# Changes to a nanobody against an Adineta tetratricopeptide repeat protein

The target is a tetratricopeptide repeat protein from Adineta: MGNYPKALSSHEKALEIRQQSLPPNHPNLAMSYNNIGLVYENMGNYSKARTFYEYAIQIGEQSLASNHPNLQNYRNNLEDVKNK

The starting nanobody, numbered sequentially along its chain: QVQLQESGGGLVMTGGSLRLSCAVSGRTSNIIAVAWFRQAPGKEREFVSGMNVVLERTYSADSVKDRFTISRDKTKNTVYLQMNSLKPEDTAVYYCAAGTRVTVEGGKFKIDVDYWGQGTQVTVSS

Predicted starting complex, target first:
């Protein structure tokens, strides 16, 4: 049994630090958004999961090649939850 | 490239309420923070209330924190400032601001403003 509220809190702390120190289109921000989306998905909060996957894709499209594996992963994650 | 359009200002009696709106449009994917500032005649523009729109955390200046509330409607991409218990000293032009960077130090919200709105006048009469 995962502790999803604790995992969420940890990822949000990391995101807050990165928001202060990284450029707004940095690929590590996209990774942080995707990770938060995964936690929300595991909690069953599909609306917030979609929101964070969309953030990850939007940032990834600015900083990654169109065929980059991470960007494809973010798109797959969004597809997996968009109808839930 | 980002446009901010304020509305909801006007004339109100002391003790009254207003709700300001800031519609955010354009290429908004990098916007991390939206905030309200105000400028009274002869004074410097000052921070009123702000939000990290990704983490949904809000901050307000001490002078307004028990009277003003910032909120967001994600579906309309609109940020609101609910102003209650208005006083004559709240009279100012209120500006919406947006930025791609935010710092919180000791609970104090700082935004590097990349975009400003045109402003909306709030006048509180006695």
């Amino acid at each position: 049994m995962g502790n999803y509220p604790k995992a969420l809190s940890s990822h949000e702390k990391a995101l807050e630090i990165r928001q202060q120190s990284l450029p707004p289109n940095h690929p590590n921000l996209a990774m942080s958004y995707n990770n938060i989306g995964l936690v929300y998905e595991n909690m069953g909060n599909y609306s917030k999961a979609r929101t964070f996957y969309e953030y990850a894709i939007q940032i990834g499209e600015q900083s990654l090649a169109s065929n980059h594996p991470n960007l494809q992963n973010y798109r797959n994650n969004l597809e997996d939850v968009k109808n839930k | 490239q980002v446009q901010l359009q304020e509305s909801g200002g006007g004339l109100v009696m002391t003790g009254g309420s207003l709700r300001l709106s800031c519609a955010v449009s354009g290429r908004t994917s990098n916007i991390i923070a939206v905030a309200w500032f105000r400028q009274a005649p002869g004074k410097e523009r000052e921070f009123v209330s702000g939000m990290n729109v990704v983490l949904e955390r809000t901050y307000s200046a001490d002078s307004v924190k028990d009277r003003f509330t910032i909120s967001r409607d994600k579906t309309k991409n609109t940020v609101y400032l609910q102003m209650n218990s208005l006083k004559p000293e709240d009279t100012a032009v209120y500006y919406c601001a947006a930025g791609t960077r935010v710092t919180v130090e000791g609970g104090k919200f700082k935004i590097d403003v990349d975009y400003w709105g045109q402003g909306t006048q709030v006048t509180v009469s006695s």

All structures and binding effects here are computed, not measured.

1. Q: Do S29A and I32V together hurt or help the starting nanobody's predicted binding? A: They help. The starting design has no reliable pose, whereas in the variant's CDR1, Ala29 rests against target Gln58 and Val32 against target Gln19. Small nonpolar side chains may suit the carbon stretches of these glutamines, though neither change is tested alone. The variant becomes the baseline, the best design so far, on which the next trial builds.

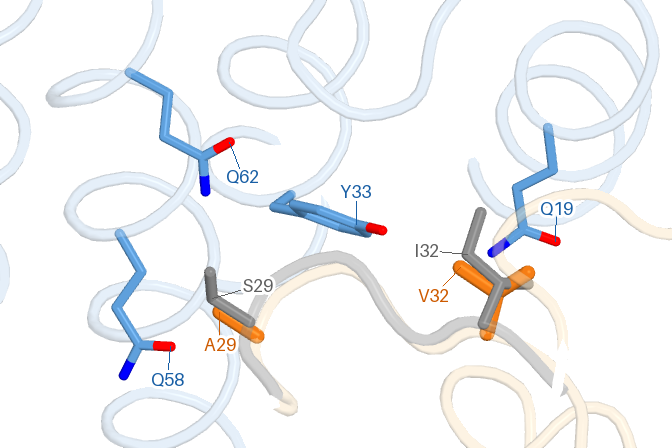
S29A and I32V near target Gln19, Tyr33, Gln58 and Gln62, with old side chains gray, new ones orange and target residues blue. Dashes in these pictures mark polar contacts in a single prediction; the description keeps to bonds found in a majority of the models.

2. Q: Is the V102F version predicted to be a better binder than the baseline? A: Yes, far better. In CDR3, Val102 only grazes target Gln19 and Gln20, while Phe102 lies against both and reaches Glu16. The broad ring probably covers helix surface that valine cannot. Binder Asn52 and Tyr59 gain hydrogen bonds to target Glu16, and binder Arg57 settles against it. Three contacts go: binder Val32 with Gln19, Arg57's salt bridge to Glu12, and Lys74's hydrogen bond to Thr51. V102F is kept.

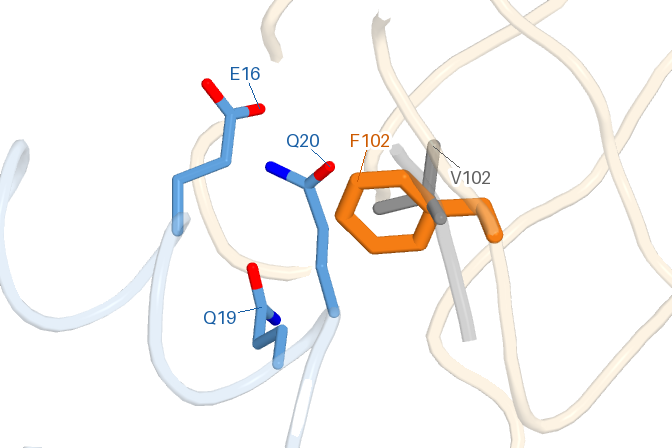
V102F beside target Glu16, Gln19 and Gln20.

3. Q: Which is modelled to bind more tightly, the variant with L55F and V104T or the baseline? A: The baseline, by a wide margin. Its Leu55 in CDR2 sits against target Glu12, Leu15 and Glu16, and its Val104 in CDR3 touches target Gln20 and makes a backbone hydrogen bond to it. The variant cannot be placed with confidence. A ring may crowd the leucine's site, but either change could be responsible. Both are dropped.

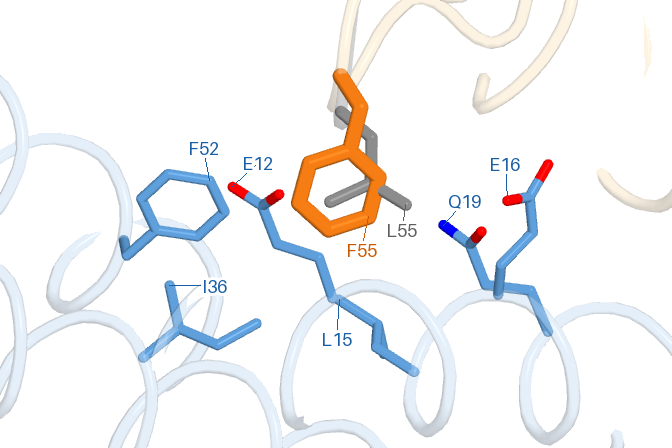
L55F among target Glu12, Leu15, Glu16 and Phe52.

4. Q: Is the pair N30L and V54P a gain, a loss or neutral for predicted binding? A: A gain. In CDR1, Asn30 touches target Pro24 and hydrogen bonds to Gln62; Leu30 trades that bond for wider packing across Pro24, Asn25 and Gln62. In CDR2, Pro54 keeps valine's contacts with target Tyr33 and Tyr55 but leaves Phe52. Proline often sits well against aromatic rings and may also steady the loop. Binder Val32 regains Gln19, and framework Lys74 forms a salt bridge with target Glu54. The credit cannot be divided, and both changes carry forward.

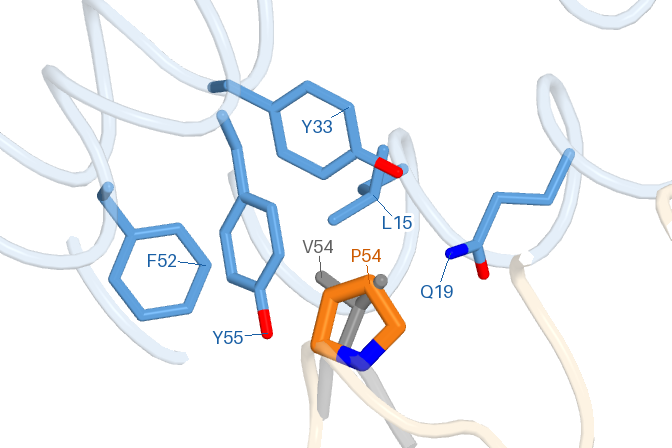
V54P beside target Tyr33, Phe52 and Tyr55.

5. Q: Does T100D raise, lower or preserve computed binding? A: It lowers it sharply. Threonine and aspartate at this CDR3 position both rest on target Pro24, although binder Val32 loses its contact with Gln19. A likely cost is partly burying a charge against a nonpolar ring that cannot compensate for it. Thr100 stays.

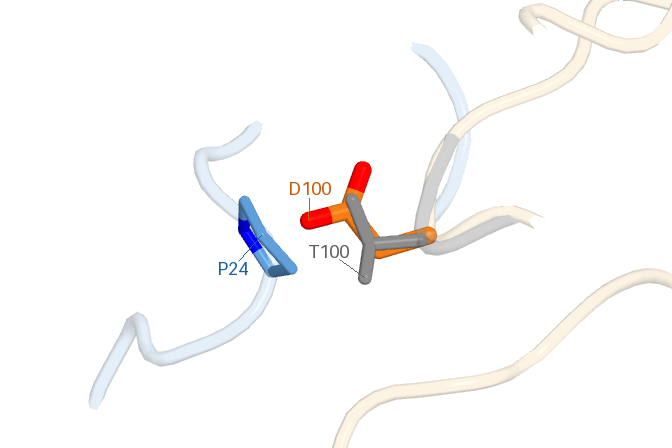
T100D next to target Pro24.

6. Q: What happens to predicted affinity when R57K and Y59W are introduced? A: It rises. Both CDR2 positions face target Glu16. Lys57 retains arginine's salt bridge but not its packing, and Trp59 only brushes the glutamate to which Tyr59 hydrogen bonds. Binder Asn52 also loses its bond to Glu16. The charge pairing survives, but these thinner contacts do not explain the improvement. Both changes join the baseline.

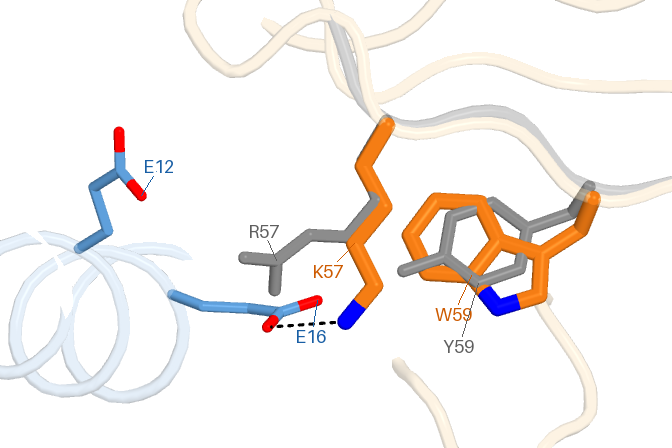
R57K and Y59W near target Glu12 and Glu16.

7. Q: Do A29T and P54L hurt or help modelled binding? A: They hurt badly. Binder Ala29 by now only skims target Gln58, Ile59 and Gln62, whereas Thr29 presses on Tyr55 and Gln58. Leu54 adds target Phe52 to the two tyrosines. Binder Ile31 gains a backbone hydrogen bond to Tyr55 and Arg101 meets Pro24, but Leu30 leaves Pro24, Asn25 and Gln62 for Ile59. The added bulk may shift CDR1 out of a better position. Neither change is kept.

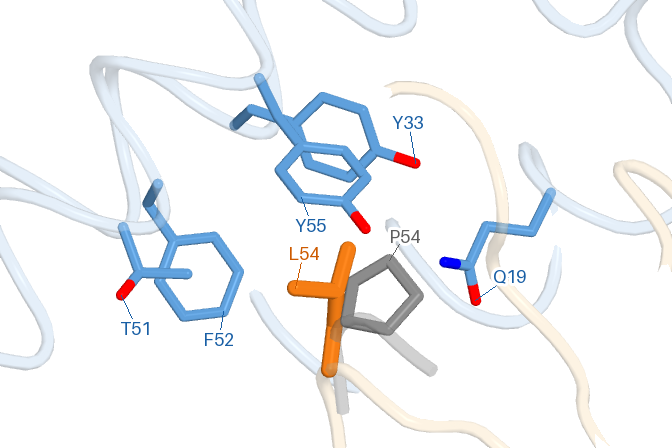
P54L near target Tyr33, Thr51, Phe52 and Tyr55.

8. Q: Is the N52Q version expected to be a better binder than the baseline? A: No, a far poorer one. Asn52 in CDR2 hydrogen bonds to target Gln19, and with glutamine no dependable pose emerges. Both side chains end in an amide, which suggests that the extra carbon misplaces it or finds no room. Asn52 stays.

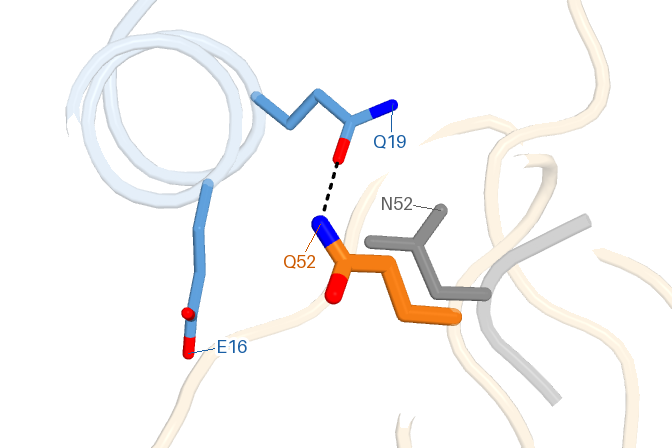
N52Q beside target Glu16 and Gln19.

9. Q: Between the baseline and the variant with R101H and F102L, which is predicted to bind more tightly? A: The baseline, by far. Binder Arg101 lightly touches target Leu22, Pro23 and Pro24, while Phe102 covers Glu16, Gln19 and Gln20. The variant's placement is uncertain. Losing the phenyl ring is a plausible cause given trial 2, but the histidine may contribute. Both changes are discarded.

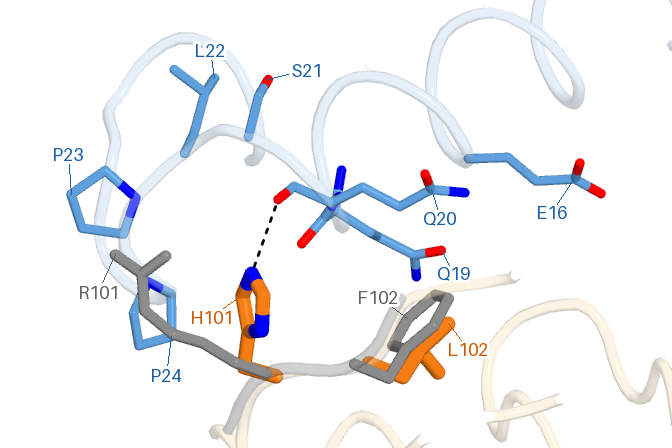
R101H and F102L along target Glu16 and Gln19 through Pro24.

10. Q: Do L30R and V32S amount to a gain, a loss or no change in computed binding? A: A large loss. Arg30 keeps target Pro24 and Gln62 but loses Asn25, and Ser32 hardly reaches target Gln19, where valine sits snugly. Binder Lys74 gains packing against Thr51. Replacing two nonpolar side chains with polar ones probably weakens the fit of CDR1. The baseline stands.

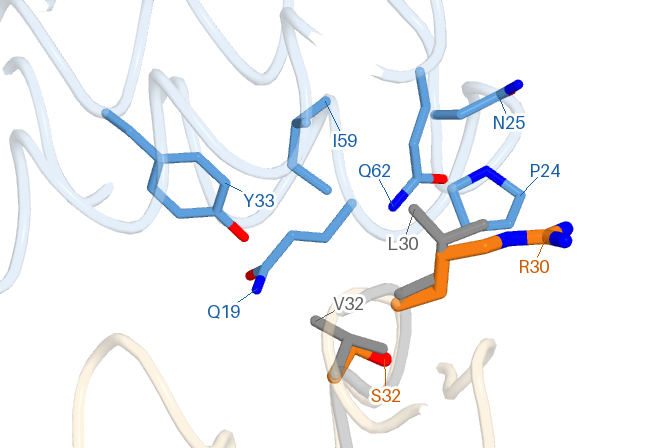
L30R and V32S near target Gln19, Pro24, Asn25 and Gln62.

11. Q: Do L30Y and T100L raise, lower or preserve predicted binding? A: They lower it greatly. Tyr30 retains all of leucine's partners, adds target Ile59 and hydrogen bonds to Gln62. Leu100 rests on target Pro24 as threonine does. The contacts look richer and so do not account for the result. Neither change is adopted.

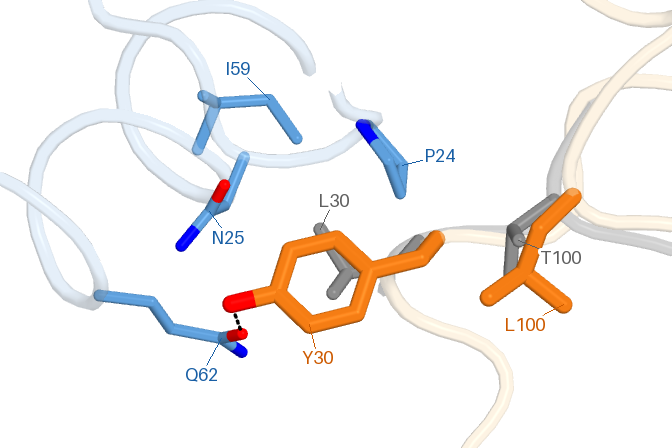
L30Y and T100L around target Pro24, Asn25, Ile59 and Gln62.

12. Q: What happens to modelled affinity with L30T? A: It falls. Thr30 keeps target Pro24 but gives up Asn25 and Gln62. Threonine seems too short to span the gap from the target's loop to its helix as leucine does. Leu30 stays.

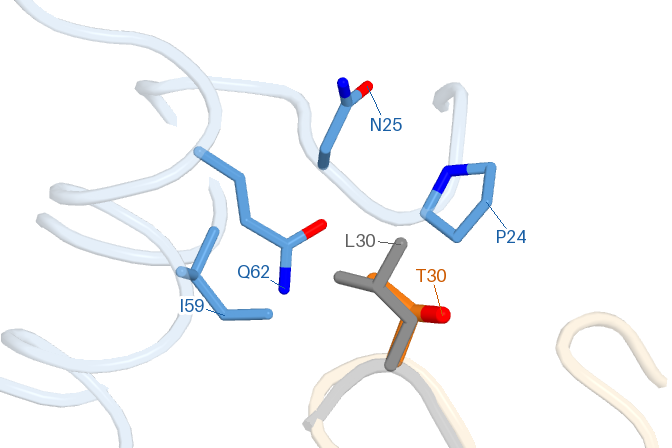
L30T beside target Pro24, Asn25, Ile59 and Gln62.

13. Q: Do V32T and P54V hurt or help predicted binding? A: They hurt a great deal. Thr32 exchanges valine's packing against target Gln19 for glancing contact with Gln19 and Tyr33. Val54, the starting residue, touches target Phe52 again as well as Tyr33 and Tyr55. The cost could come from the new hydroxyl, the loss of proline's rigidity, or both. The baseline is unchanged.

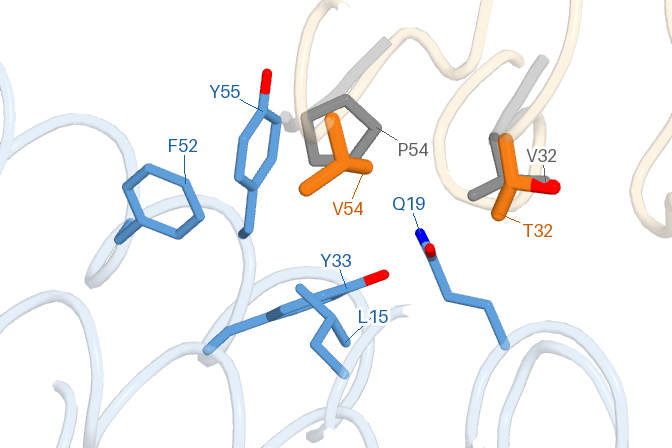
P54V and V32T near target Gln19, Tyr33, Phe52 and Tyr55.

14. Q: Is the P54M version computed to be a better binder than the baseline? A: No, a much poorer one. Met54 still contacts target Tyr33 and Tyr55. Binder Arg101 gains a hydrogen bond to the backbone of target Gln20, while Val32 loses Gln19. This single change suggests that proline's compact, rigid shape matters beyond merely touching the tyrosines, which also fits the leucine and valine trials. Pro54 stays.

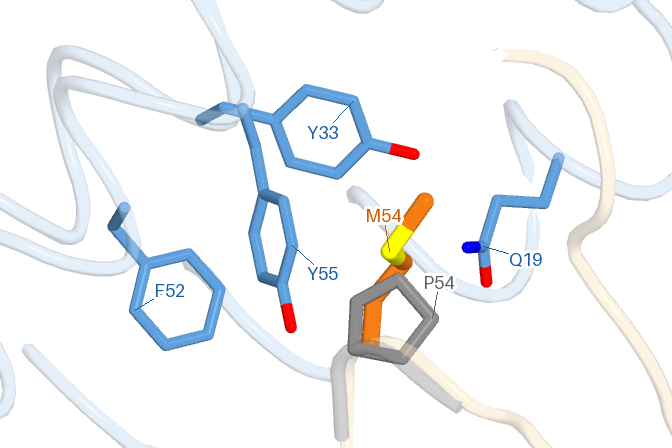
P54M beside target Gln19, Tyr33, Phe52 and Tyr55.

15. Q: Which is expected to bind more tightly, the variant with L30E and V53I or the baseline? A: The baseline, by a long way. Glu30 touches target Pro24 and Gln62 but loses Asn25. In CDR2, Ile53 only grazes target Tyr55, just as valine does. A charge in leucine's packing site is a plausible cost, though this pair does not isolate it. Both changes are dropped.

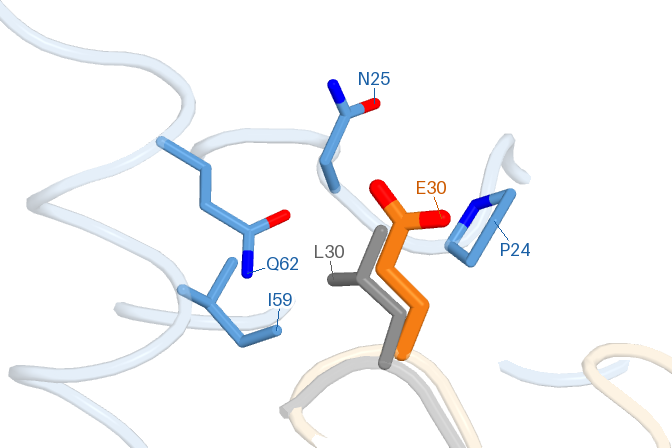
L30E near target Pro24, Asn25, Ile59 and Gln62.

16. Q: Is T103I a gain, a loss or neutral for modelled binding? A: Neutral. Either side chain at this CDR3 position makes only faint contact with target Gln20, so its polarity probably matters little. With the two about level, Thr103 stays.

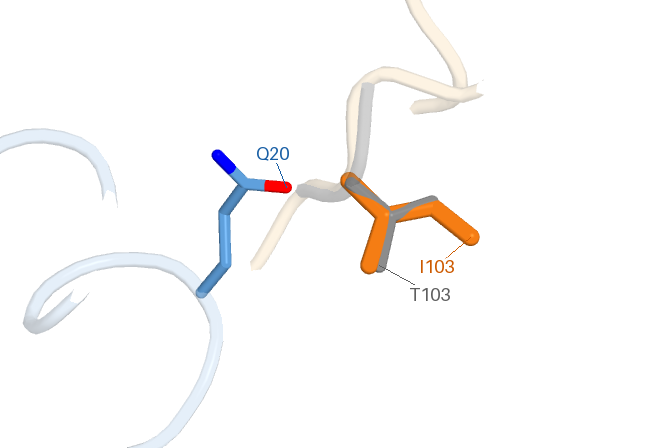
T103I next to target Gln20.

17. Q: Do T100L and R101A raise, lower or preserve predicted binding? A: They lower it steeply. In the baseline, Thr100 rests on target Pro24 and Arg101 skims Leu22 through Pro24; the variant has no trustworthy pose. Leucine may fit poorly, or arginine may support CDR3 in ways its light contacts do not show. Neither change is kept.

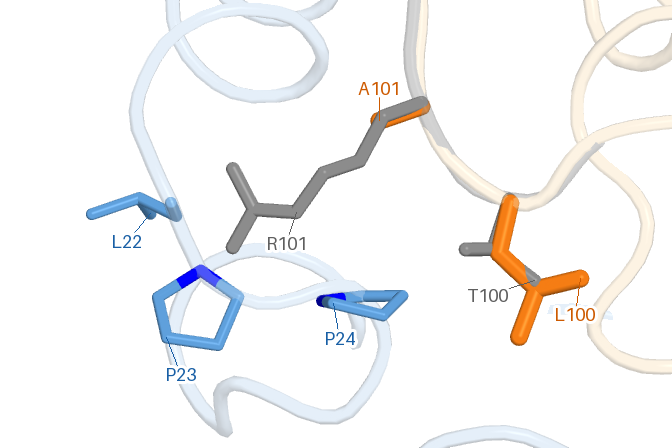
R101A and T100L, laid onto the earlier design's pose, near target Leu22, Pro23 and Pro24.

The best design carries S29A, N30L, I32V, V54P, R57K, Y59W and V102F. It has a confidently modelled interface and is predicted to bind far better than the start.

Its sequence is: QVQLQESGGGLVMTGGSLRLSCAVSGRTALIVAVAWFRQAPGKEREFVSGMNVPLEKTWSADSVKDRFTISRDKTKNTVYLQMNSLKPEDTAVYYCAAGTRFTVEGGKFKIDVDYWGQGTQVTVSS

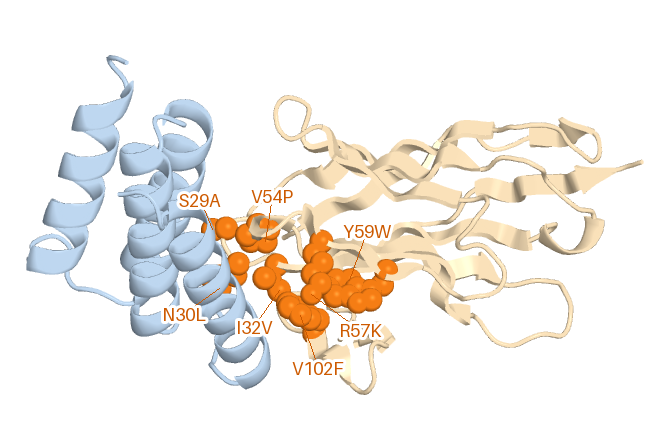
The final complex, with the target pale blue, the binder pale orange and side chains that differ from the start as orange spheres.

Against this target, the predictions favor closely fitted, mostly nonpolar side chains with a few well-placed polar ones. Single changes give the firmest support to an aromatic Phe102 over target Glu16, Gln19 and Gln20; Leu30 spanning target Pro24, Asn25 and Gln62; a compact Pro54 against target Tyr33 and Tyr55; the short amide of Asn52 bonded to target Gln19; and an uncharged Thr100 on target Pro24.

Other parts of the modelled interface are not tested singly. Binder Val32 sits against target Gln19, and Leu55 against Glu12, Leu15 and Glu16. Binder Glu56 and Lys57 form salt bridges with target Lys48 and Glu16 respectively, Lys74 hydrogen bonds to target Thr51, and the Val104 backbone to target Gln20. At the margin, binder position 103 accepts threonine or isoleucine.

The predictions disfavor aspartate at binder position 100, a longer amide at 52, methionine at 54 and the shorter threonine at 30. Paired changes also warn, less directly, against charges at 30, hydroxyls at 32, more bulk at 29 or 55, and replacing Arg101. Extra contacts alone are a poor guide, since some variants that add them are predicted to bind far worse.